# Side-chain replacements in a minibinder against a BON domain-containing protein

The target was a BON domain-containing protein from Sphingobacteriaceae, and the sequence used may represent only one domain of it.

Target sequence: MKTNNSFMIAAVAVCLFFSGCKPKDADIQAAVQAKETSGITVAVTKGEVTLTGEVADDAAKAKAEEIAKAEKGVKSVLNNIMVKTVAPVVIAEDPVLQKNVADAVKDFPTVKADVKEGVVTLTGEIQKTSLIKLMQRLSVLKPKKIDNKLTVK

The site centred on a target helix running through Lys128 to Val140, together with the loop and strand that follow it as far as Val152. The starting design, a helical minibinder of 69 residues, faced it with helices 2 and 4.

Starting sequence: SKLEELIEKIKKEGVLTNDAMAELVLAYLEEGVSKEEILEVFEKFSGKVPEEYKSQYENWLEALEQISQ

Every structure and effect described here came from prediction and scoring of the interface, with nothing measured. Each candidate was built on and compared with the best design so far, called the template.

## Asn59Met and Ile67Tyr

The candidate with Asn59Met and Ile67Tyr scored far below the template. In binder helix 4, Asn59 had rested against the target's Met135 and Ile146, while Ile67 lay against target Lys128 and hydrogen-bonded to it through its own backbone. The candidate could not be placed reliably, so its contacts were unknown and neither replacement could be singled out.

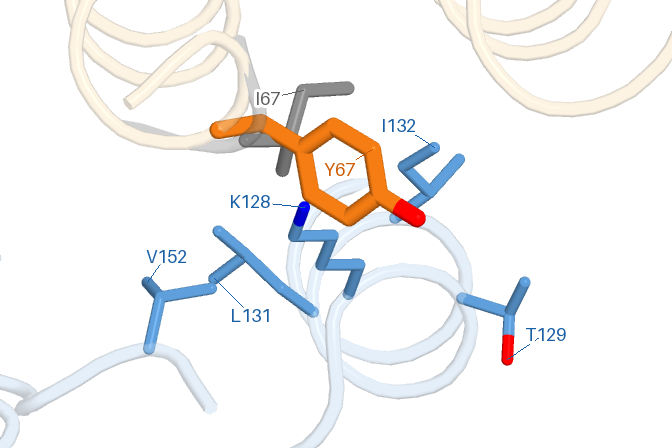
Ile67Tyr overlaid on the template's pose near target Lys128, Leu131 and Ile132, with the old side chain gray, the new one orange and target residues blue. In every panel, a dashed line is a polar contact in that particular model; the description keeps to bonds found in a majority of the models.

## Glu52Gln and Ile67Phe

Glu52Gln with Ile67Phe was predicted to be severely damaging, and the binder's placement was again uncertain. Glu52, in helix 4, had formed a salt bridge with target Lys142, which neutral glutamine cannot reproduce. That loss or a poorly fitting ring at position 67 may have been responsible.

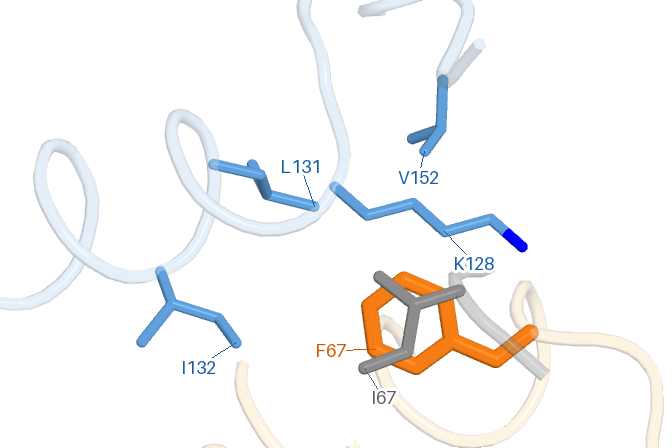
Ile67Phe overlaid on the template's pose near target Lys128, Leu131 and Val152.

## Ala22Val and Ile67Tyr

Pairing Ala22Val with Ile67Tyr gave a score far below the template's and no dependable model of the complex. Ala22, in helix 2, had sat against target Gln136. An aromatic residue at position 67 was common to all three candidates so far, suggesting that a ring fitted badly beside target Lys128, although it was never tested alone.

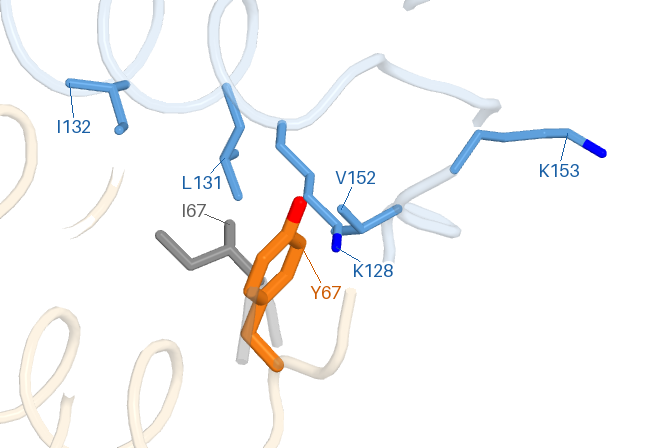
Ile67Tyr overlaid on the template's pose near target Lys128, Ile132 and Lys153.

## Thr17Ser and Ser55Lys

Thr17Ser and Ser55Lys were predicted to be tolerated, with no clear gain. Loop position 17 had no stable target contact either way. In helix 4, lysine exchanged Ser55's hydrogen bond to the backbone of target Lys144 for packing against that residue. New contacts elsewhere, including a salt bridge from binder Glu62 to target Lys145, brought no net benefit, and the template stayed.

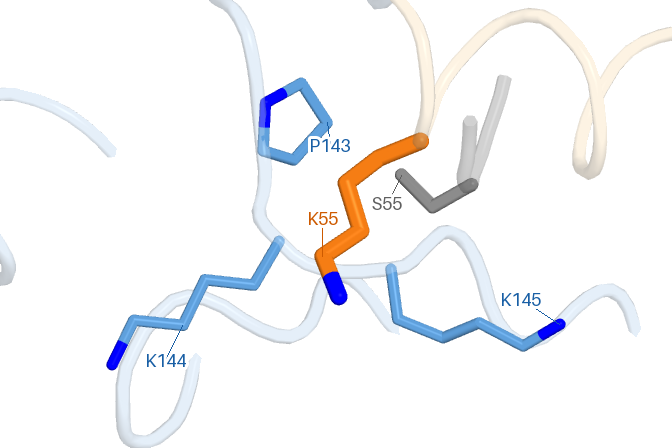
Ser55Lys beside target Pro143, Lys144 and Lys145.

## Glu51Arg, Lys54Arg and Gln56Tyr

The candidate combining Glu51Arg, Lys54Arg and Gln56Tyr, all in helix 4, scored above the template. Positions 51 and 54 had no persistent target contact before or after. Gln56 had lain against target Ser139; tyrosine kept that contact, reached Ile146 and hydrogen-bonded to the backbone of Pro143. Binder Ala63 also met target Leu131.

A ring spanning the target's helix and strand was the likeliest explanation, though the arginines could not be ruled out. All three replacements entered the new template.

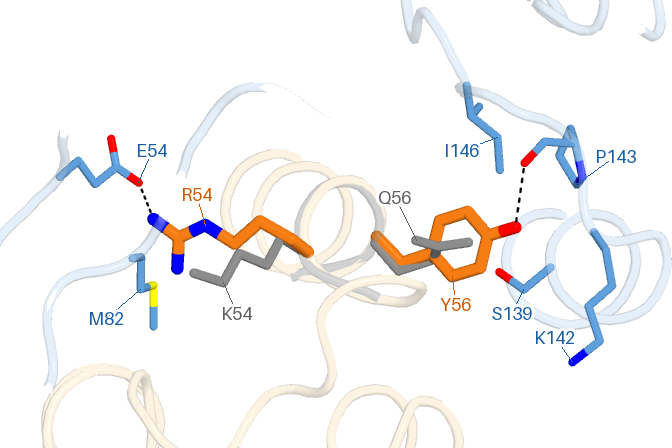
Gln56Tyr and Lys54Arg, with the old binder overlaid on the new pose, and target Ser139, Pro143, Ile146 and Met82.

## Leu26Val and Asn59Ile

Together, Leu26Val and Asn59Ile were predicted to be strongly damaging. In helix 2, Leu26 had packed against target Ile132, which the shorter valine only grazed. Asn59 in this template hydrogen-bonded to the backbone of target Ile146. Isoleucine packed against Met135 and Ile146 but lost that bond, having no polar side-chain group to offer the strand. The contact between binder Ala63 and target Leu131 also disappeared. Either replacement could have contributed.

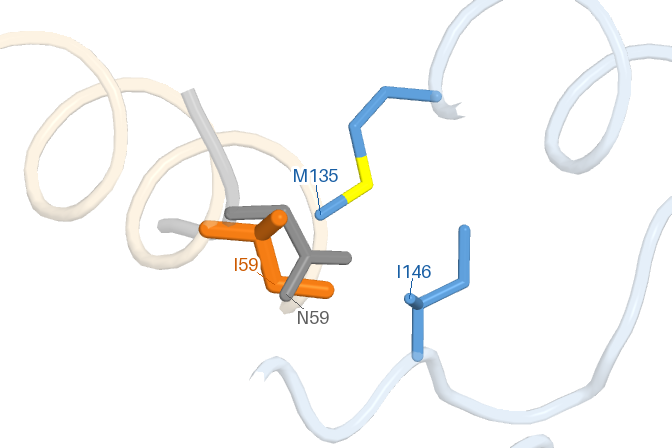
Asn59Ile beside target Met135 and Ile146.

## Ala22Leu and Tyr56Phe

With Ala22Leu and Tyr56Phe, the candidate scored about level with the template, which was retained. Leucine met target Gln136 as alanine had. Phenylalanine gave up the hydrogen bond to target Pro143 but packed against Ser139, Pro143 and Ile146. This suggested that the ring mattered more than its hydroxyl.

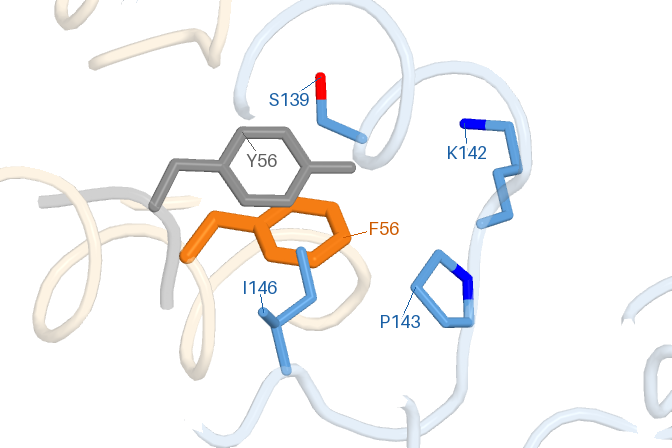
Tyr56Phe among target Ser139, Lys142, Pro143 and Ile146.

## Arg54Asn, Glu62Leu and Gln69Arg

Arg54Asn, Glu62Leu and Gln69Arg together scored below the template. Position 54 remained without a stable target contact, and the terminal residue 69 only brushed target Lys128 in either form. The clearest change was in helix 4, where Glu62 had packed against target Asn148 and leucine hardly reached it. A branched, nonpolar side chain may have been a poor match for that amide.

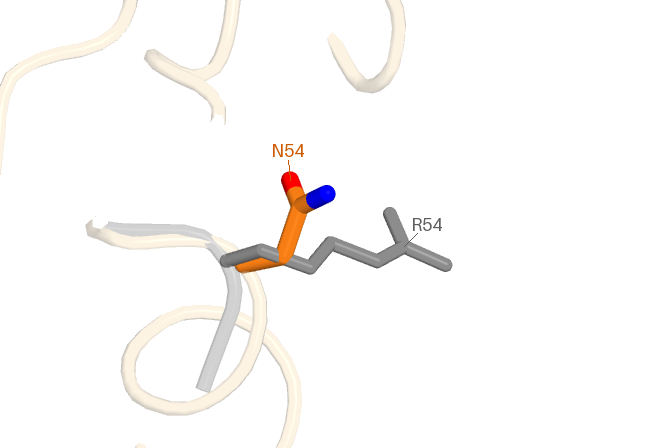
Arg54Asn, with the old binder overlaid on the new pose and no target residue near enough to draw.

## Ser55Pro and Glu62Gln

Ser55Pro with Glu62Gln was predicted to be highly advantageous. Proline, like serine in this template, made only glancing contact with target Lys144. Gln62 kept the packing against target Asn148 and added a hydrogen bond to its backbone, consistent with an amide's ability to donate one. Binder Gln66 also gained contact with target Leu131.

Proline may have stiffened the early part of helix 4, but the contacts did not show how the gain was divided. Both replacements were carried into the new template.

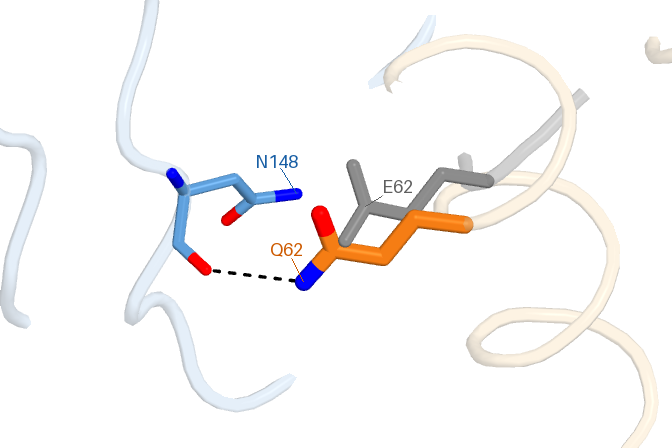
Glu62Gln beside target Asn148.

## Lys9Arg, Val41Ala and Ser46Arg

The score was essentially unchanged by Lys9Arg, Val41Ala and Ser46Arg, and none was kept. Position 9 in helix 1 and position 41 in helix 3 had no lasting target contact. Ser46, also in helix 3, had skimmed target Asn80 and Met82. The longer arginine packed against Met82, but this peripheral contact appeared to add little.

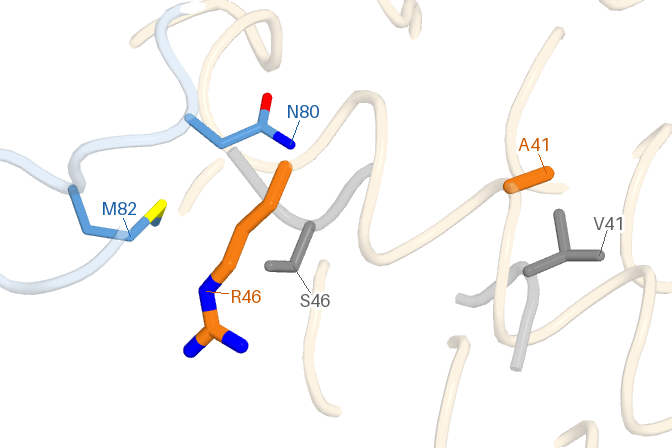
Ser46Arg and Val41Ala, with target Asn80 and Met82.

## Leu26Glu and Ala63Val

Leu26Glu and Ala63Val were predicted to be tolerated, leaving the template in place. Glutamate packed against target Ile132 as leucine had, presumably through its methylene groups. At position 63, valine retained alanine's contact with target Leu131 and added Met135. This hydrophobic patch apparently had room for a slightly larger side chain.

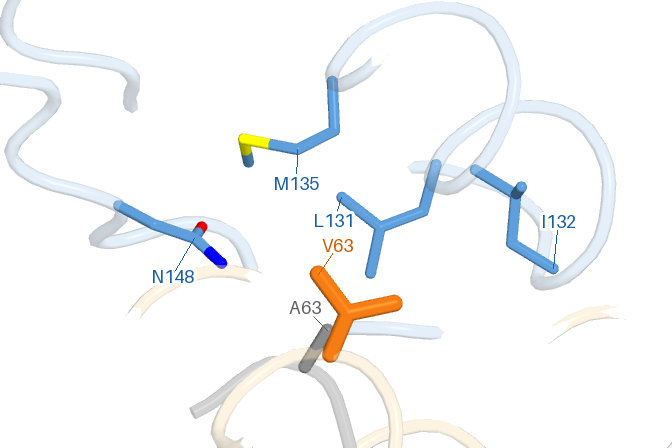
Ala63Val near target Leu131, Ile132 and Met135.

## Ser46Phe and Arg54Val

The candidate carrying Ser46Phe and Arg54Val scored on a par with the template and was set aside. Phenylalanine lost serine's faint contacts with target Asn80 and Met82. Arg54 had sat near target Lys61 in this template, and valine removed that pairing of positive charges without forming a stable contact. Neither position seemed to matter much.

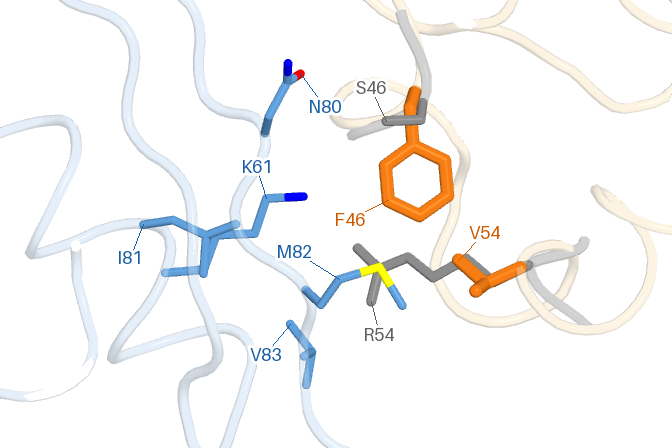
Arg54Val and Ser46Phe, with target Lys61, Asn80 and Met82.

## Ala22Thr, Leu29Tyr and Lys44Pro

Ala22Thr, Leu29Tyr and Lys44Pro were jointly predicted to be very damaging, and the binder moved on the target. In helix 2, Thr22 still met target Gln136, and Tyr29 met Lys128 and Thr129 as leucine had. Pro44 lost only a marginal contact with target Asn80. These contacts did not explain the drop; proline may have distorted helix 3, or the new side chains may have altered how helix 2 was seated.

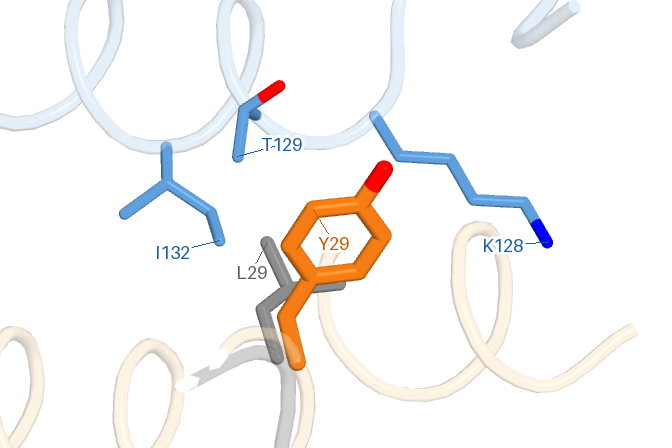
Leu29Tyr near target Lys128, Thr129 and Ile132, with the old binder overlaid on the new pose.

## Leu26Glu and Lys44Arg

Leu26Glu with Lys44Arg scored much like the template and was not adopted. Glutamate again preserved the packing against target Ile132, while arginine gave up lysine's slight contact with target Asn80. Set beside the earlier valine, this suggested that reach counted for more than hydrophobicity at position 26.

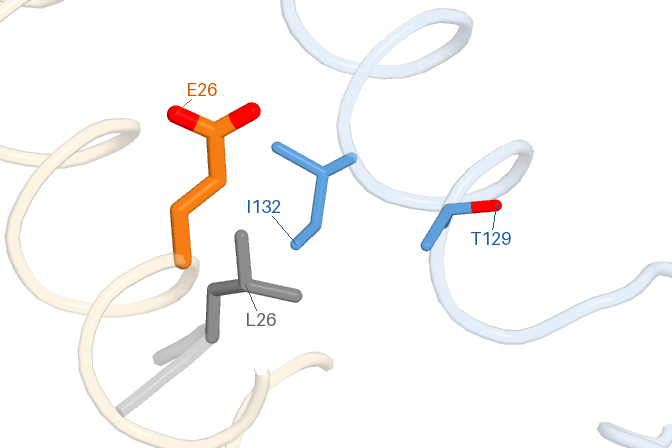
Leu26Glu beside target Thr129 and Ile132.

## Leu29Ala, Gly47Gln and Lys48Tyr

The combination of Leu29Ala, Gly47Gln and Lys48Tyr was predicted to be damaging. Alanine lost leucine's packing against target Lys128 and Thr129 and only grazed Ile132. In helix 3, position 47 traded light contacts with target Asn79, Asn80 and Ile81 for one with Glu54, and Tyr48 newly packed against Met82. The binder shifted, and its Asp19 lost a hydrogen bond to target Gln136. The gain at the periphery probably could not offset a loosened helix 2.

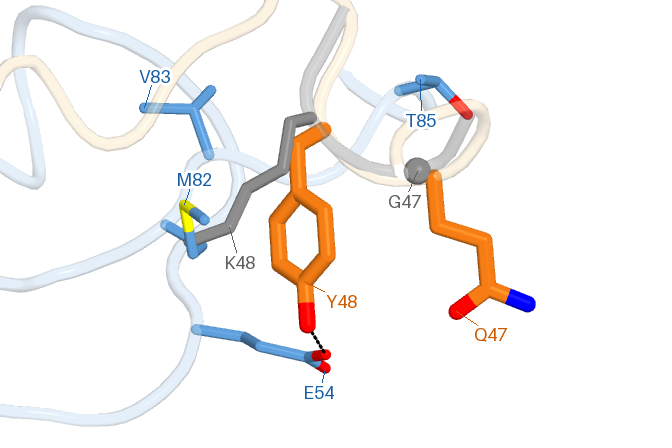
Lys48Tyr and Gly47Gln near target Glu54, Met82 and Val83, with the old binder overlaid on the new pose.

## Tyr56Val and Ala63Ile

Introducing Tyr56Val and Ala63Ile left the candidate far below the template. Tyr56 had packed against target Ser139, Lys142, Pro143 and Ile146 and hydrogen-bonded to the Pro143 backbone; valine reached only Ser139. Ile63 added target Met135 to the Leu131 contact.

The binder changed position, its Asn18 and Leu29 gaining contacts with the target helix while Asn59 and Gln62 lost their hydrogen bonds to the strand. Because phenylalanine had been tolerated at 56, losing the ring was a plausible cause, although isoleucine may also have crowded position 63.

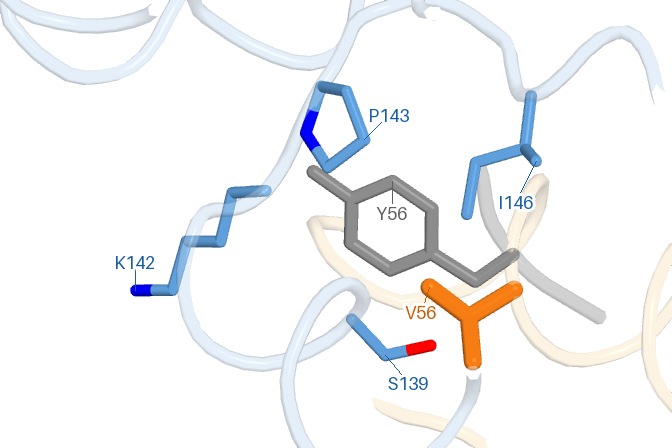
Tyr56Val among target Ser139, Lys142, Pro143 and Ile146.

## Phe45Tyr, Ser46Gln and Gln62Met

Phe45Tyr, Ser46Gln and Gln62Met were predicted to be neutral overall, so the template stood. In helix 3, Tyr45 came into slight contact with target Asn80, Gln46 packed against Asn80 and Met82 where serine had skimmed them, and the Glu43 backbone gained a hydrogen bond to Asn80. Met62 kept the packing against target Asn148 but lost the hydrogen bond. Either that bond was dispensable or the helix 3 contacts compensated for it.

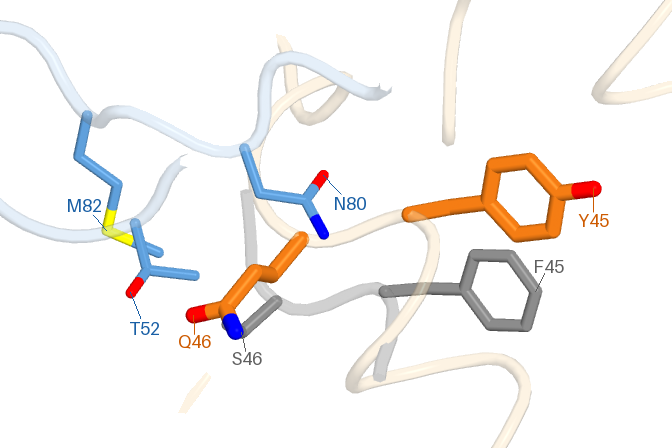
Ser46Gln and Phe45Tyr near target Thr52, Asn80 and Met82.

## Glu52Trp, Asn59Glu and Trp60Val

The candidate with Glu52Trp, Asn59Glu and Trp60Val scored far below the template, and its position on the target was unresolved. Glu52 had lain against target Lys142, Asn59 had hydrogen-bonded to the Ile146 backbone, and Trp60 had covered Ile132, Met135 and Gln136. Valine could hardly fill the space of an indole, and glutamate lacks asparagine's hydrogen-bond donor, but the three effects could not be separated.

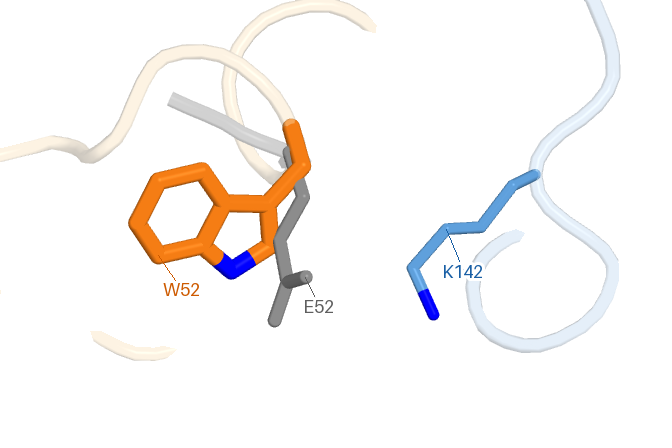
Glu52Trp overlaid on the template's pose beside target Lys142.

## The resulting design and what the target favored

The best design carried Glu51Arg, Lys54Arg, Ser55Pro, Gln56Tyr and Glu62Gln, all in helix 4. It scored far above the start, with a confidently predicted interface.

Final sequence: SKLEELIEKIKKEGVLTNDAMAELVLAYLEEGVSKEEILEVFEKFSGKVPREYRPYYENWLQALEQISQ

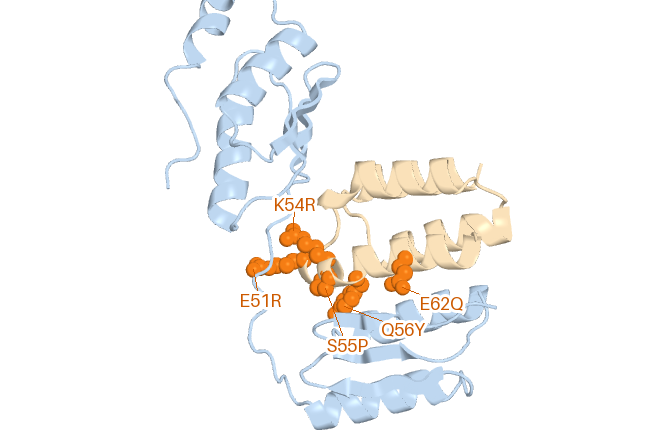
The whole final complex, with the target pale blue, the binder pale orange and side chains that differ from the start as orange spheres.

The predictions favored a binder whose helix 4 bridged the target's helix and strand. Position 56 suited an aromatic ring, tyrosine or phenylalanine, against target Ser139, Pro143 and Ile146. Binder Trp60 covered target Ile132, Met135 and Gln136, with alanine or valine at 63 beside Leu131 and isoleucine at 67 beside Lys128. Binder amides at 59, 62 and 66 hydrogen-bonded to the backbone of target Ile146, Asn148 and Leu150, respectively. Every candidate lacking Asn59 scored far below its template, whereas methionine could stand in at 62 alongside helix 3 changes.

Helix 2 supported this arrangement, with Asp19 and Ala22 against target Gln136, Val25 and a leucine or glutamate at 26 against Ile132, and Leu29 against Lys128 and Thr129. Extra contacts from helix 3 brought no clear predicted gain.

The predictions argued against aromatic residues at 67, valine at 56 or 60, and replacing Asn59 or Leu29. More tentatively, they disfavored replacing Glu52, valine or threonine at 22, valine at 26, leucine at 62 and proline at 44. Each of these appeared only in combination with other replacements, so its individual cost remained an inference.